Researcher: An aspartate sits in a loop between helices of the target, a Tol-pal system-associated acyl-CoA thioesterase from Pseudomonadota.

The target is: MKGESIFRVYYEDTDAGGIVYHANYLRFMERGRAEWLRSLGLDQNILKTDYSILFVVVKSEIYYKSPARLDDQIKVFTEVKQLKRASVIFAQRIENSLVELCMANNVVACVDSKSLVPKRIPDQLLGIFTNGD

The starting nanobody, numbered sequentially, is: EVQLVESGGGLVQAGGSLGLSCSASGLIFSRYSMGWYRQAPGKQREFVARILVHGIPLYADTVKGRFTISRDNAKNTVYLQMNSLKPEDTAVYYCSSKELDTPPYWGQGTLVTVSS

Computed backbone of the complex, before any changes:
């Protein structure tokens, strides 16, 4: 399943130089993954209450191409690159109307919602994650 | 005001079957995922089944293959067909309704007793 989300850059997202602070791209990408999950009819609460799981980021590999600026409309693309037994690798990229701003591989681990110990992704969810196109 | 009313609970022999239903009012039913949870005496409430807004069912491992969840959006009703019942299925069964990113609503529950 591929996801697409649109956000506006607000003053709070920028630094003194008027461009998006580099760490905030991670927040935009997190919102993109959340919207991807919502498009499947799920949210974090359902995962927690039904399966006692959470997905937590364990690795982000980000390549910054061009800056986003105040008032830019940005588009976050989210795609499952690899689906493993206890983790998901997302390929994500962000564009404005002109250029690609950044790209990333984000690894999220499936963990128990209370202990935060690694936990196998339920087979029913694996089926949903692979059939989302 | 949202109201969820379960029905269909009762006493059944092990190996038997029972159908539960839950009628919902005060909500736009098609926007909600519907679920069943259960709580045995002295235990925490546990997930049984959920049916997503798009009709995809999800089951706890302990009931998969024995229970079937379904919904009728025209009647604002969710159903749980329970087959091959076991004494460990004895519990109060609660209906739940949940819209994405909001807290769930809960029914008052219906008692299911499975005798050996």
């Amino acid at each position: 399943m591929k996801g697409e989300s649109i956000f506006r850059v607000y003053y709070e997202d920028t630094d003194a130089g008027g461009i998006v602070y580099h760490a905030n791209y991670l927040r935009f990408m997190e919102r993109g993954r959340a919207e991807w999950l919502r498009s499947l009819g799920l949210d974090q609460n359902i995962l927690k209450t039904d399966y006692s799981i959470l997905f937590v980021v364990v690795k982000s590999e980000i390549y910054y191409k061009s800056p986003a600026r105040l008032d830019d409309q940005i588009k976050v693309f989210t795609e499952v690159k690899q689906l493993k037994r206890a983790s998901v690798i997302f390929a994500q990229r962000i564009e404005n109307s002109l250029v690609e701003l950044c790209m990333a591989n984000n690894v999220v681990a499936c963990v128990d919602s209370k202990s935060l110990v690694p936990k196998r992704i339920p087979d029913q969810l694996l089926g949903i994650f692979t059939n989302g196109d | 005001e949202v109201q969820l009313v379960e029905s269909g609970g009762g006493l059944v022999q092990a190996g038997g079957s029972l159908g539960l239903s839950c009628s919902a009012s005060g909500l736009i039913f098609s926007r909600y995922s519907m679920g069943w949870y259960r709580q045995a005496p002295g235990k925490q409430r546990e997930f049984v089944a959920r049916i997503l807004v798009h009709g995809i069912p999800l089951y706890a491992d302990t009931v998969k293959g024995r229970f079937t969840i379904s919904r009728d959006n025209a009647k604002n009703t969710v159903y749980l067909q329970m087959n091959s019942l076991k004494p460990e299925d004895t519990a109060v069964y609660y209906c739940s309704s949940k819209e994405l990113d909001t807290p769930p609503y809960w029914g008052q529950g219906t008692l299911v007793t499975v005798s050996s």

How do they meet?

Modeller: Every structure and binding outcome here is computed, not measured. That aspartate is target Asp43. The binder's CDR3 reaches it and nearby Arg38, while CDR2 spans target Leu42, Ile46, Asp50, Tyr51, Gln124 and Ile128. Framework Tyr37 and Phe47 also meet target Asp50. Each variant is compared with the reference, the best design so far.

Researcher: Do the binder replacements Leu52→Phe and Leu58→Gly strengthen its hold?

Modeller: No, predicted binding gets far weaker. In the reference, Leu52 packs against target Leu42, and Leu58 against target Tyr51 and Gln124. The variant has no reliable pose, but extra bulk at one spot and a cavity at the other could both hurt.

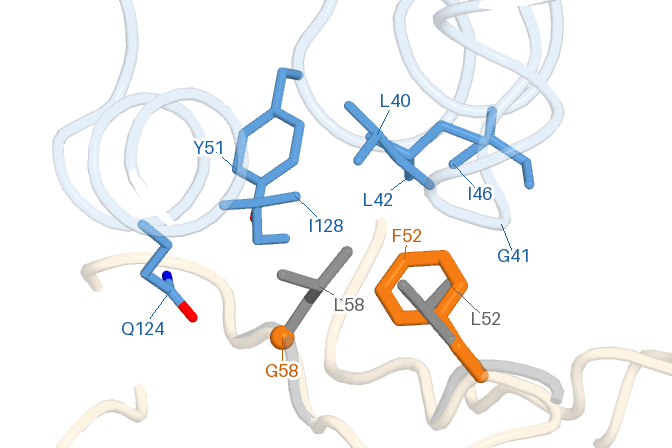
Leu52→Phe and Leu58→Gly near target Leu42, Tyr51 and Gln124, with old side chains gray, new ones orange and target residues blue. Here and below, any dashes link polar atoms that lie close in one sampled model; the text goes by what most predictions agree on, which may be fewer bonds.

Researcher: Do Leu52→Asp and Leu58→Phe leave binding unchanged?

Modeller: No, predicted binding falls steeply, and the placement is uncertain. Aspartate would put a charge where leucine covers greasy target Leu42, though the larger ring at binder position 58 may contribute.

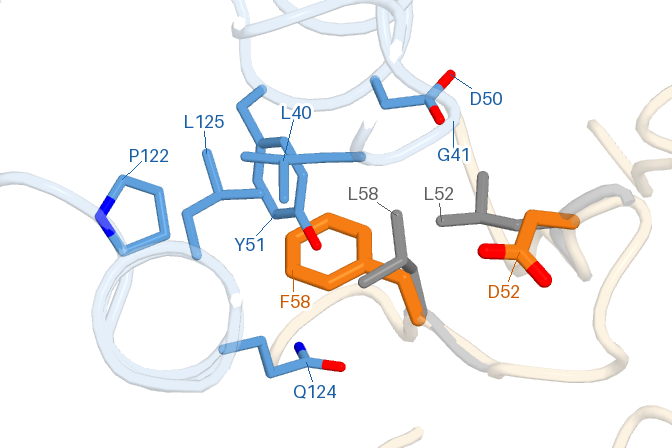
Leu52→Asp and Leu58→Phe near target Leu40, Tyr51 and Gln124.

Researcher: Summarise the consequence of Glu99→Asp with Asp101→Thr.

Modeller: Greatly reduced predicted binding, with no dependable pose. Binder Glu99 has no steady contact. Asp101 forms a salt bridge with target Arg38 and a backbone hydrogen bond to target Asp43, whose like charge lies close. Threonine cannot keep that bridge, but the cause remains unclear.

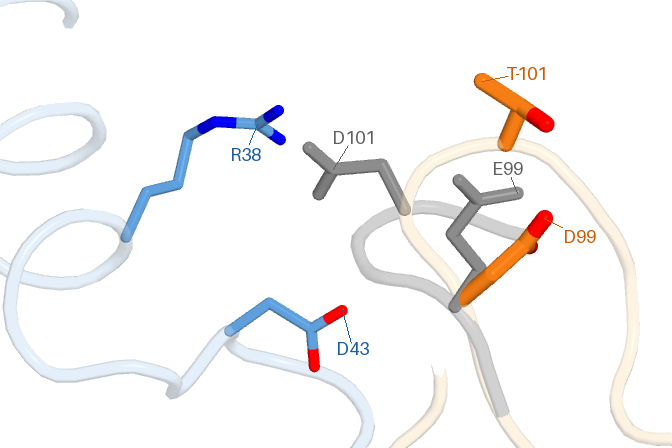
Asp101→Thr and Glu99→Asp near target Arg38 and Asp43.

Researcher: Do Leu58→Arg, Tyr59→Lys and Asp101→Glu make the binder stickier?

Modeller: No, it is modelled as much less sticky and cannot be placed with confidence. Two positive charges arrive where Leu58 packs and Tyr59's backbone bonds to target Gln124, while glutamate keeps a negative charge near target Asp43. Any could be responsible.

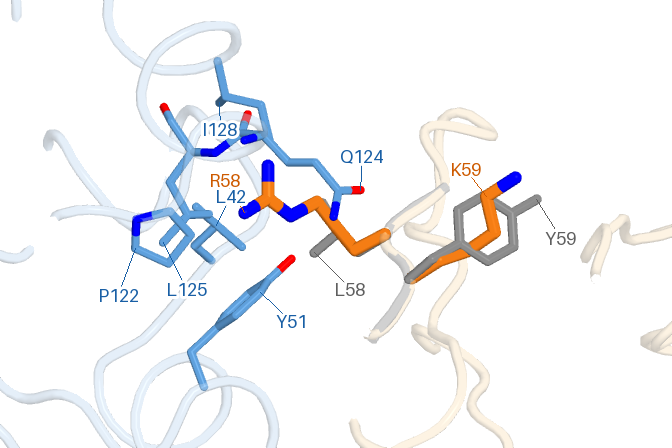
Leu58→Arg and Tyr59→Lys near target Tyr51 and Gln124.

Researcher: Were the binder to carry Leu52→Phe, Tyr59→Lys and Leu100→Glu, how would it fare?

Modeller: Likely far worse than the reference, with no settled pose. Binder Leu100 lies against target Arg38, Leu42 and Asp43. Glutamate there may be repelled by Asp43, though the two CDR2 replacements cloud that inference.

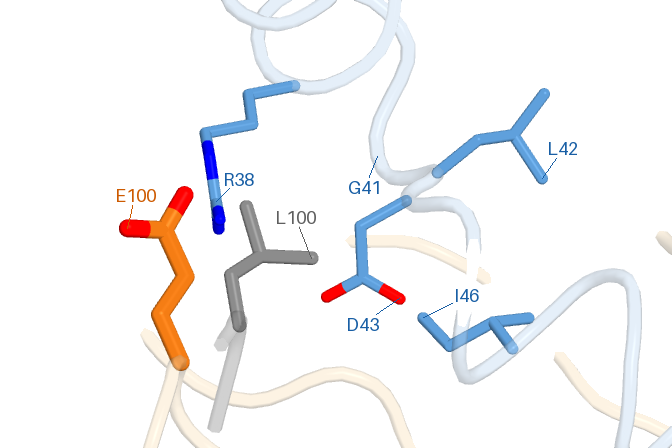
Leu100→Glu beside target Arg38, Leu42 and Asp43.

Researcher: Do His54→Ser, Tyr59→Phe and Asp101→Gly strengthen the hold?

Modeller: Yes, predicted binding strengthens, and this becomes the reference. Binder position 54 has no steady contact either way, and Phe59 keeps the backbone bond to target Gln124. Gly101 gives up the bridge to target Arg38 but keeps the backbone bond to Asp43, without the like charge. That relief may help, although the earlier threonine variant also removed the charge. Glycine's flexibility could matter too, and no replacement is isolated.

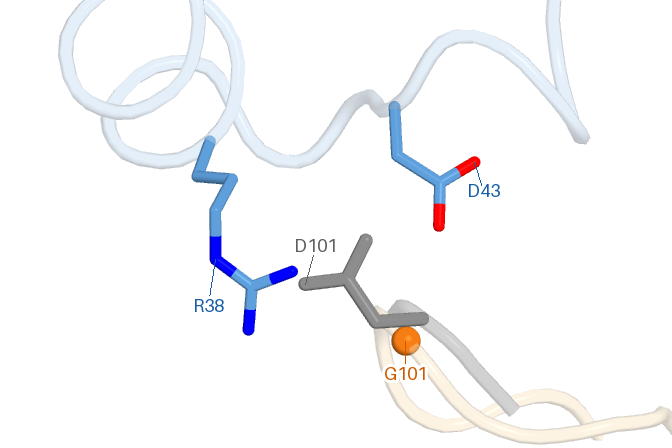
Asp101→Gly beside target Arg38 and Asp43.

Researcher: Do Phe59→Ile and Leu100→Ile leave binding unchanged?

Modeller: No, predicted binding goes down. Ile59 retains the backbone bond to target Gln124, and Ile100 touches target Arg38, Gly41, Leu42 and Asp43 just as leucine does. The contacts don't explain the loss. Branching close to the backbone may fit less well.

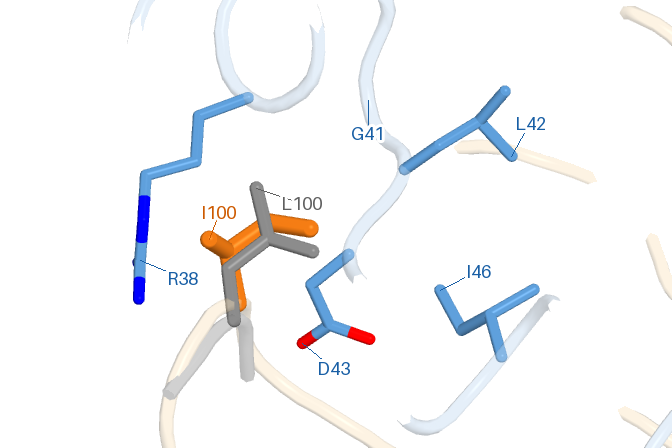
Leu100→Ile beside target Arg38, Gly41, Leu42 and Asp43.

Researcher: What is the consequence of Tyr32→Asn with Pro103→Asp?

Modeller: Enhanced predicted binding, so both carry forward into the reference. Neither binder position, one in CDR1 and one in CDR3, steadily touches the target before or after. An effect on loop shape is possible, but the contacts offer no explanation.

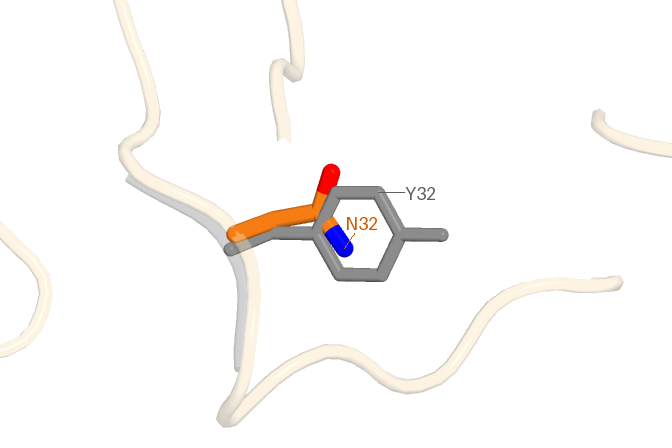
Tyr32→Asn, with no target residue close enough to be drawn.

Researcher: Do Leu52→Gln and Lys98→Phe make it stickier?

Modeller: No, far less sticky in the prediction, with no trustworthy pose. Binder Lys98 forms a salt bridge with target Asp43 and packs against Asn45 and Ile46. Phenylalanine offers those polar groups no partner, and glutamine brings polarity to target Leu42. Either might cost binding.

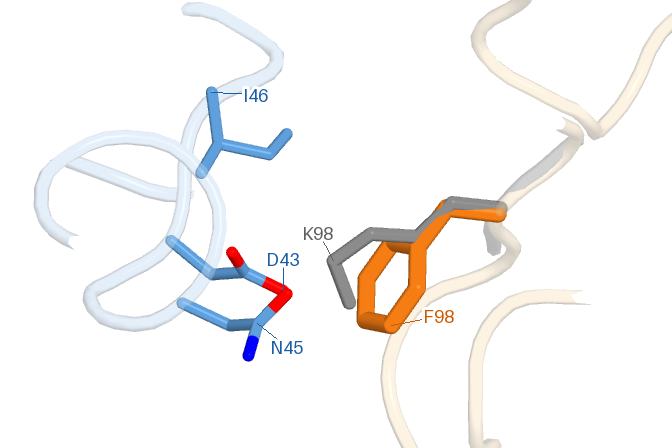
Lys98→Phe beside target Asp43, Asn45 and Ile46.

Researcher: How would it fare with Arg50→Leu, Leu58→Ala and Phe59→Leu?

Modeller: Likely far worse than the reference, and its position is unresolved. Binder Arg50 rests on target Ile46 and pairs with target Asp50, a salt bridge leucine cannot make. Alanine also offers less surface to target Gln124, where Phe59's backbone bonds.

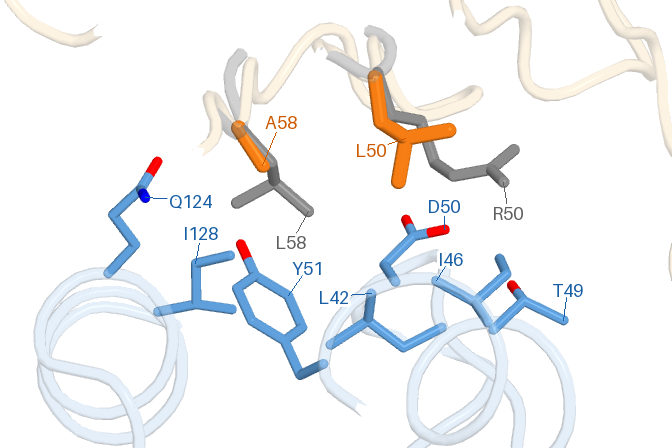
Arg50→Leu and Leu58→Ala near target Ile46, Asp50 and Gln124.

Researcher: Do Leu52→Asn, Phe59→Val and Glu99→Asp strengthen the hold?

Modeller: No, computed binding gets much weaker, without a clear pose. Binder Glu99 only grazes target Asp43, and valine could in principle keep the backbone bond to target Gln124. Asparagine's poor match to nonpolar target Leu42 is one plausible cause.

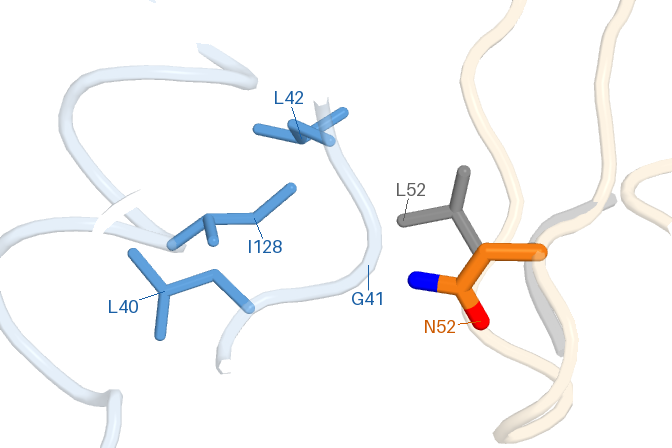
Leu52→Asn near target Leu40, Leu42 and Ile128.

Researcher: Do Arg50→Lys, Leu52→Ile and Leu100→Met leave binding unchanged?

Modeller: No, predicted binding drops sharply, and no convincing pose emerges. Each keeps its chemical class, so the contacts with target Asp50, Leu42 and the Asp43 loop may depend on precise shape and reach.

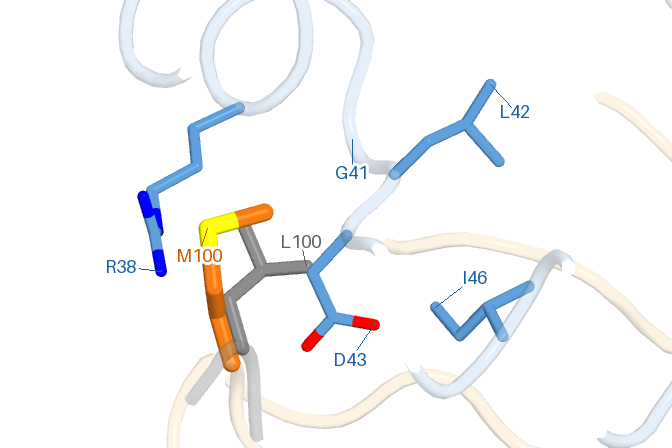
Leu100→Met beside target Arg38, Leu42 and Asp43.

Researcher: Summarise the effect of Arg50→Gly, Leu52→Arg and Leu100→Thr.

Modeller: Greatly reduced predicted binding, with the placement in doubt. Glycine removes the side chain that pairs with target Asp50, while arginine and threonine replace both leucines covering target Leu42. Their separate costs are unknown.

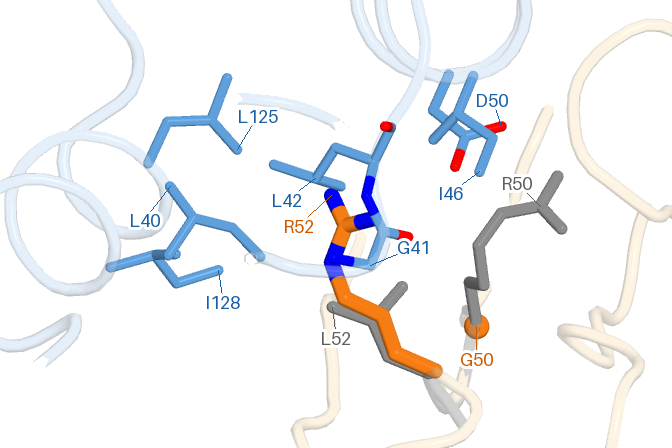
Leu52→Arg and Arg50→Gly near target Leu42, Ile46 and Asp50.

Researcher: Do Leu52→Phe, Ile56→Leu and Leu100→Trp make it stickier?

Modeller: No, it is predicted to be much less sticky, with no reliable pose. Binder Ile56 packs against target Ile128, and leucine would reshape that contact. The two rings may also crowd target Leu42, so greasiness alone seems insufficient.

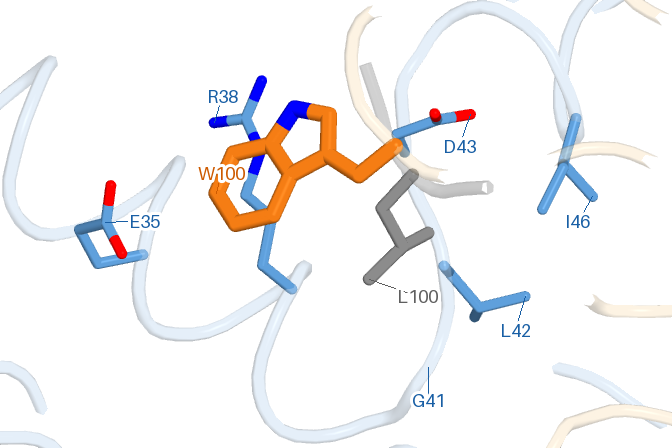
Leu100→Trp beside target Arg38, Leu42 and Asp43.

Researcher: Were it to carry Phe59→Tyr and Lys98→Tyr, how would it fare?

Modeller: Likely better than the reference, which it now replaces. The restored Tyr59 keeps the backbone bond to target Gln124. Tyr98 trades lysine's salt bridge for hydrogen bonds to target Asp43 and Asn45, and packs against Asp43 and Ile46. A ring with a polar tip plausibly suits this mixed patch, though neither replacement is tested alone. Elsewhere, binder Tyr37 loses a hydrogen bond to target Thr49.

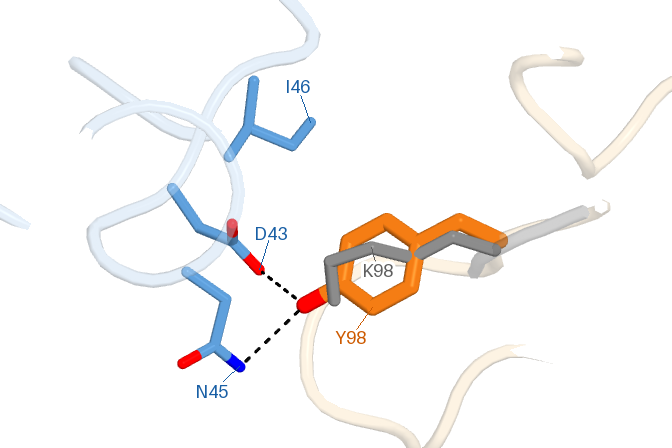
Lys98→Tyr beside target Asp43, Asn45 and Ile46.

Researcher: Do Ser33→Leu and Leu100→His strengthen the hold?

Modeller: No, predicted binding weakens greatly, and the pose is uncertain. Binder Ser33 just brushes target Ile46, so leucine may lack room. Histidine puts a polar ring where Leu100 fits against the target's loop.

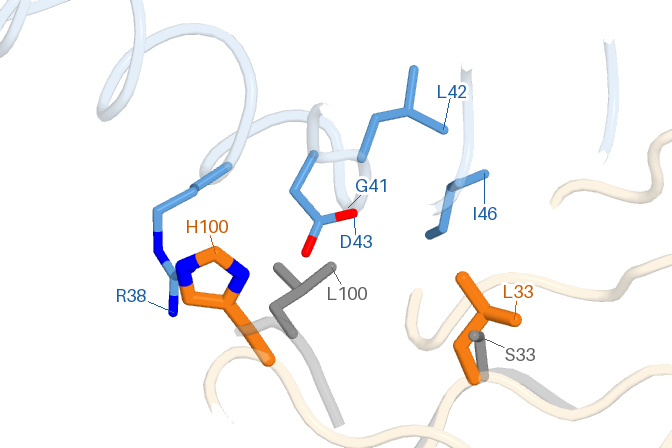
Leu100→His and Ser33→Leu near target Leu42, Asp43 and Ile46.

Researcher: Do Leu58→Ser, Tyr59→Trp and Leu100→Phe leave binding unchanged?

Modeller: No, modelled binding goes far down, with no firm placement. Serine would reduce packing on target Gln124, tryptophan adds bulk beside it, and phenylalanine may fit the target's loop less well than leucine.

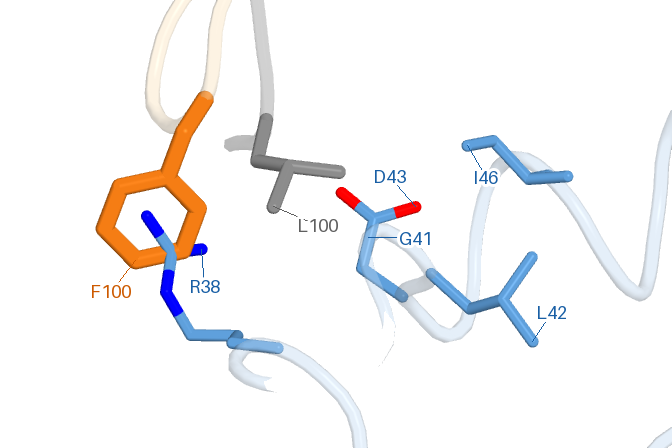
Leu100→Phe beside target Arg38, Gly41, Leu42 and Asp43.

Researcher: What follows from Tyr98→Arg with Leu100→Phe?

Modeller: Much reduced predicted binding, again without a dependable pose. Arginine could pair with target Asp43, but gives up tyrosine's ring against Ile46. Phe100 is shared with the previous variant, making it a suspect without clearing arginine.

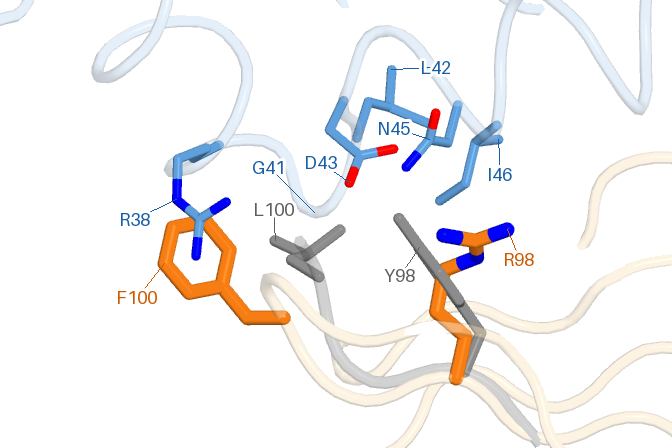
Leu100→Phe and Tyr98→Arg near target Leu42, Asp43, Asn45 and Ile46.

Researcher: Which design comes out best?

Modeller: The one carrying Tyr32→Asn, His54→Ser, Lys98→Tyr, Asp101→Gly and Pro103→Asp. Its predicted binding is far better than the start's, and its interface is modelled with confidence.

Its sequence is: EVQLVESGGGLVQAGGSLGLSCSASGLIFSRNSMGWYRQAPGKQREFVARILVSGIPLYADTVKGRFTISRDNAKNTVYLQMNSLKPEDTAVYYCSSYELGTDPYWGQGTLVTVSS

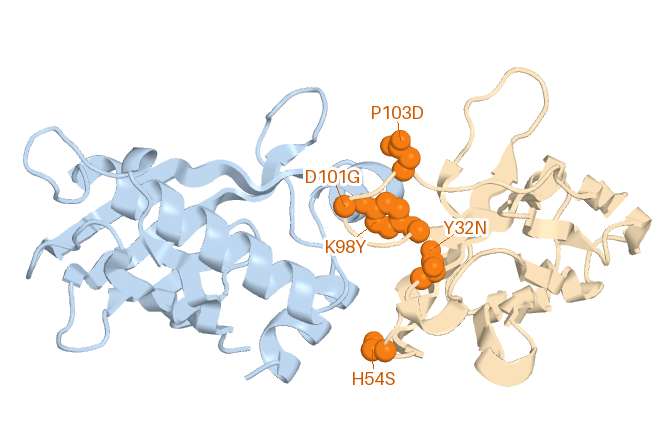
The whole final complex, with the target pale blue, the binder pale orange and side chains that differ from the start as orange spheres.

Researcher: What does this target want from a binder?

Modeller: Around target Asp43, the predictions favor binder Tyr98 for hydrogen bonding and packing, Leu100 for fit against the loop, and Gly101 for a backbone bond without a competing charge. At target Asp50 they favor the binder's Arg50 salt bridge, supported by Tyr37 and Phe47. They also favor nonpolar Leu52, Ile56 and Leu58 against target Leu42, Ile128 and Gln124 respectively, with tyrosine or phenylalanine at binder position 59, whose backbone bonds to Gln124.

They disfavor added charge, extra bulk or shrinkage at those leucines. Every variant altering binder Arg50, Leu52, Leu58 or Leu100 is predicted to bind worse, even with similar side chains. Since replacements always come in groups, that supports keeping the set more firmly than any single member.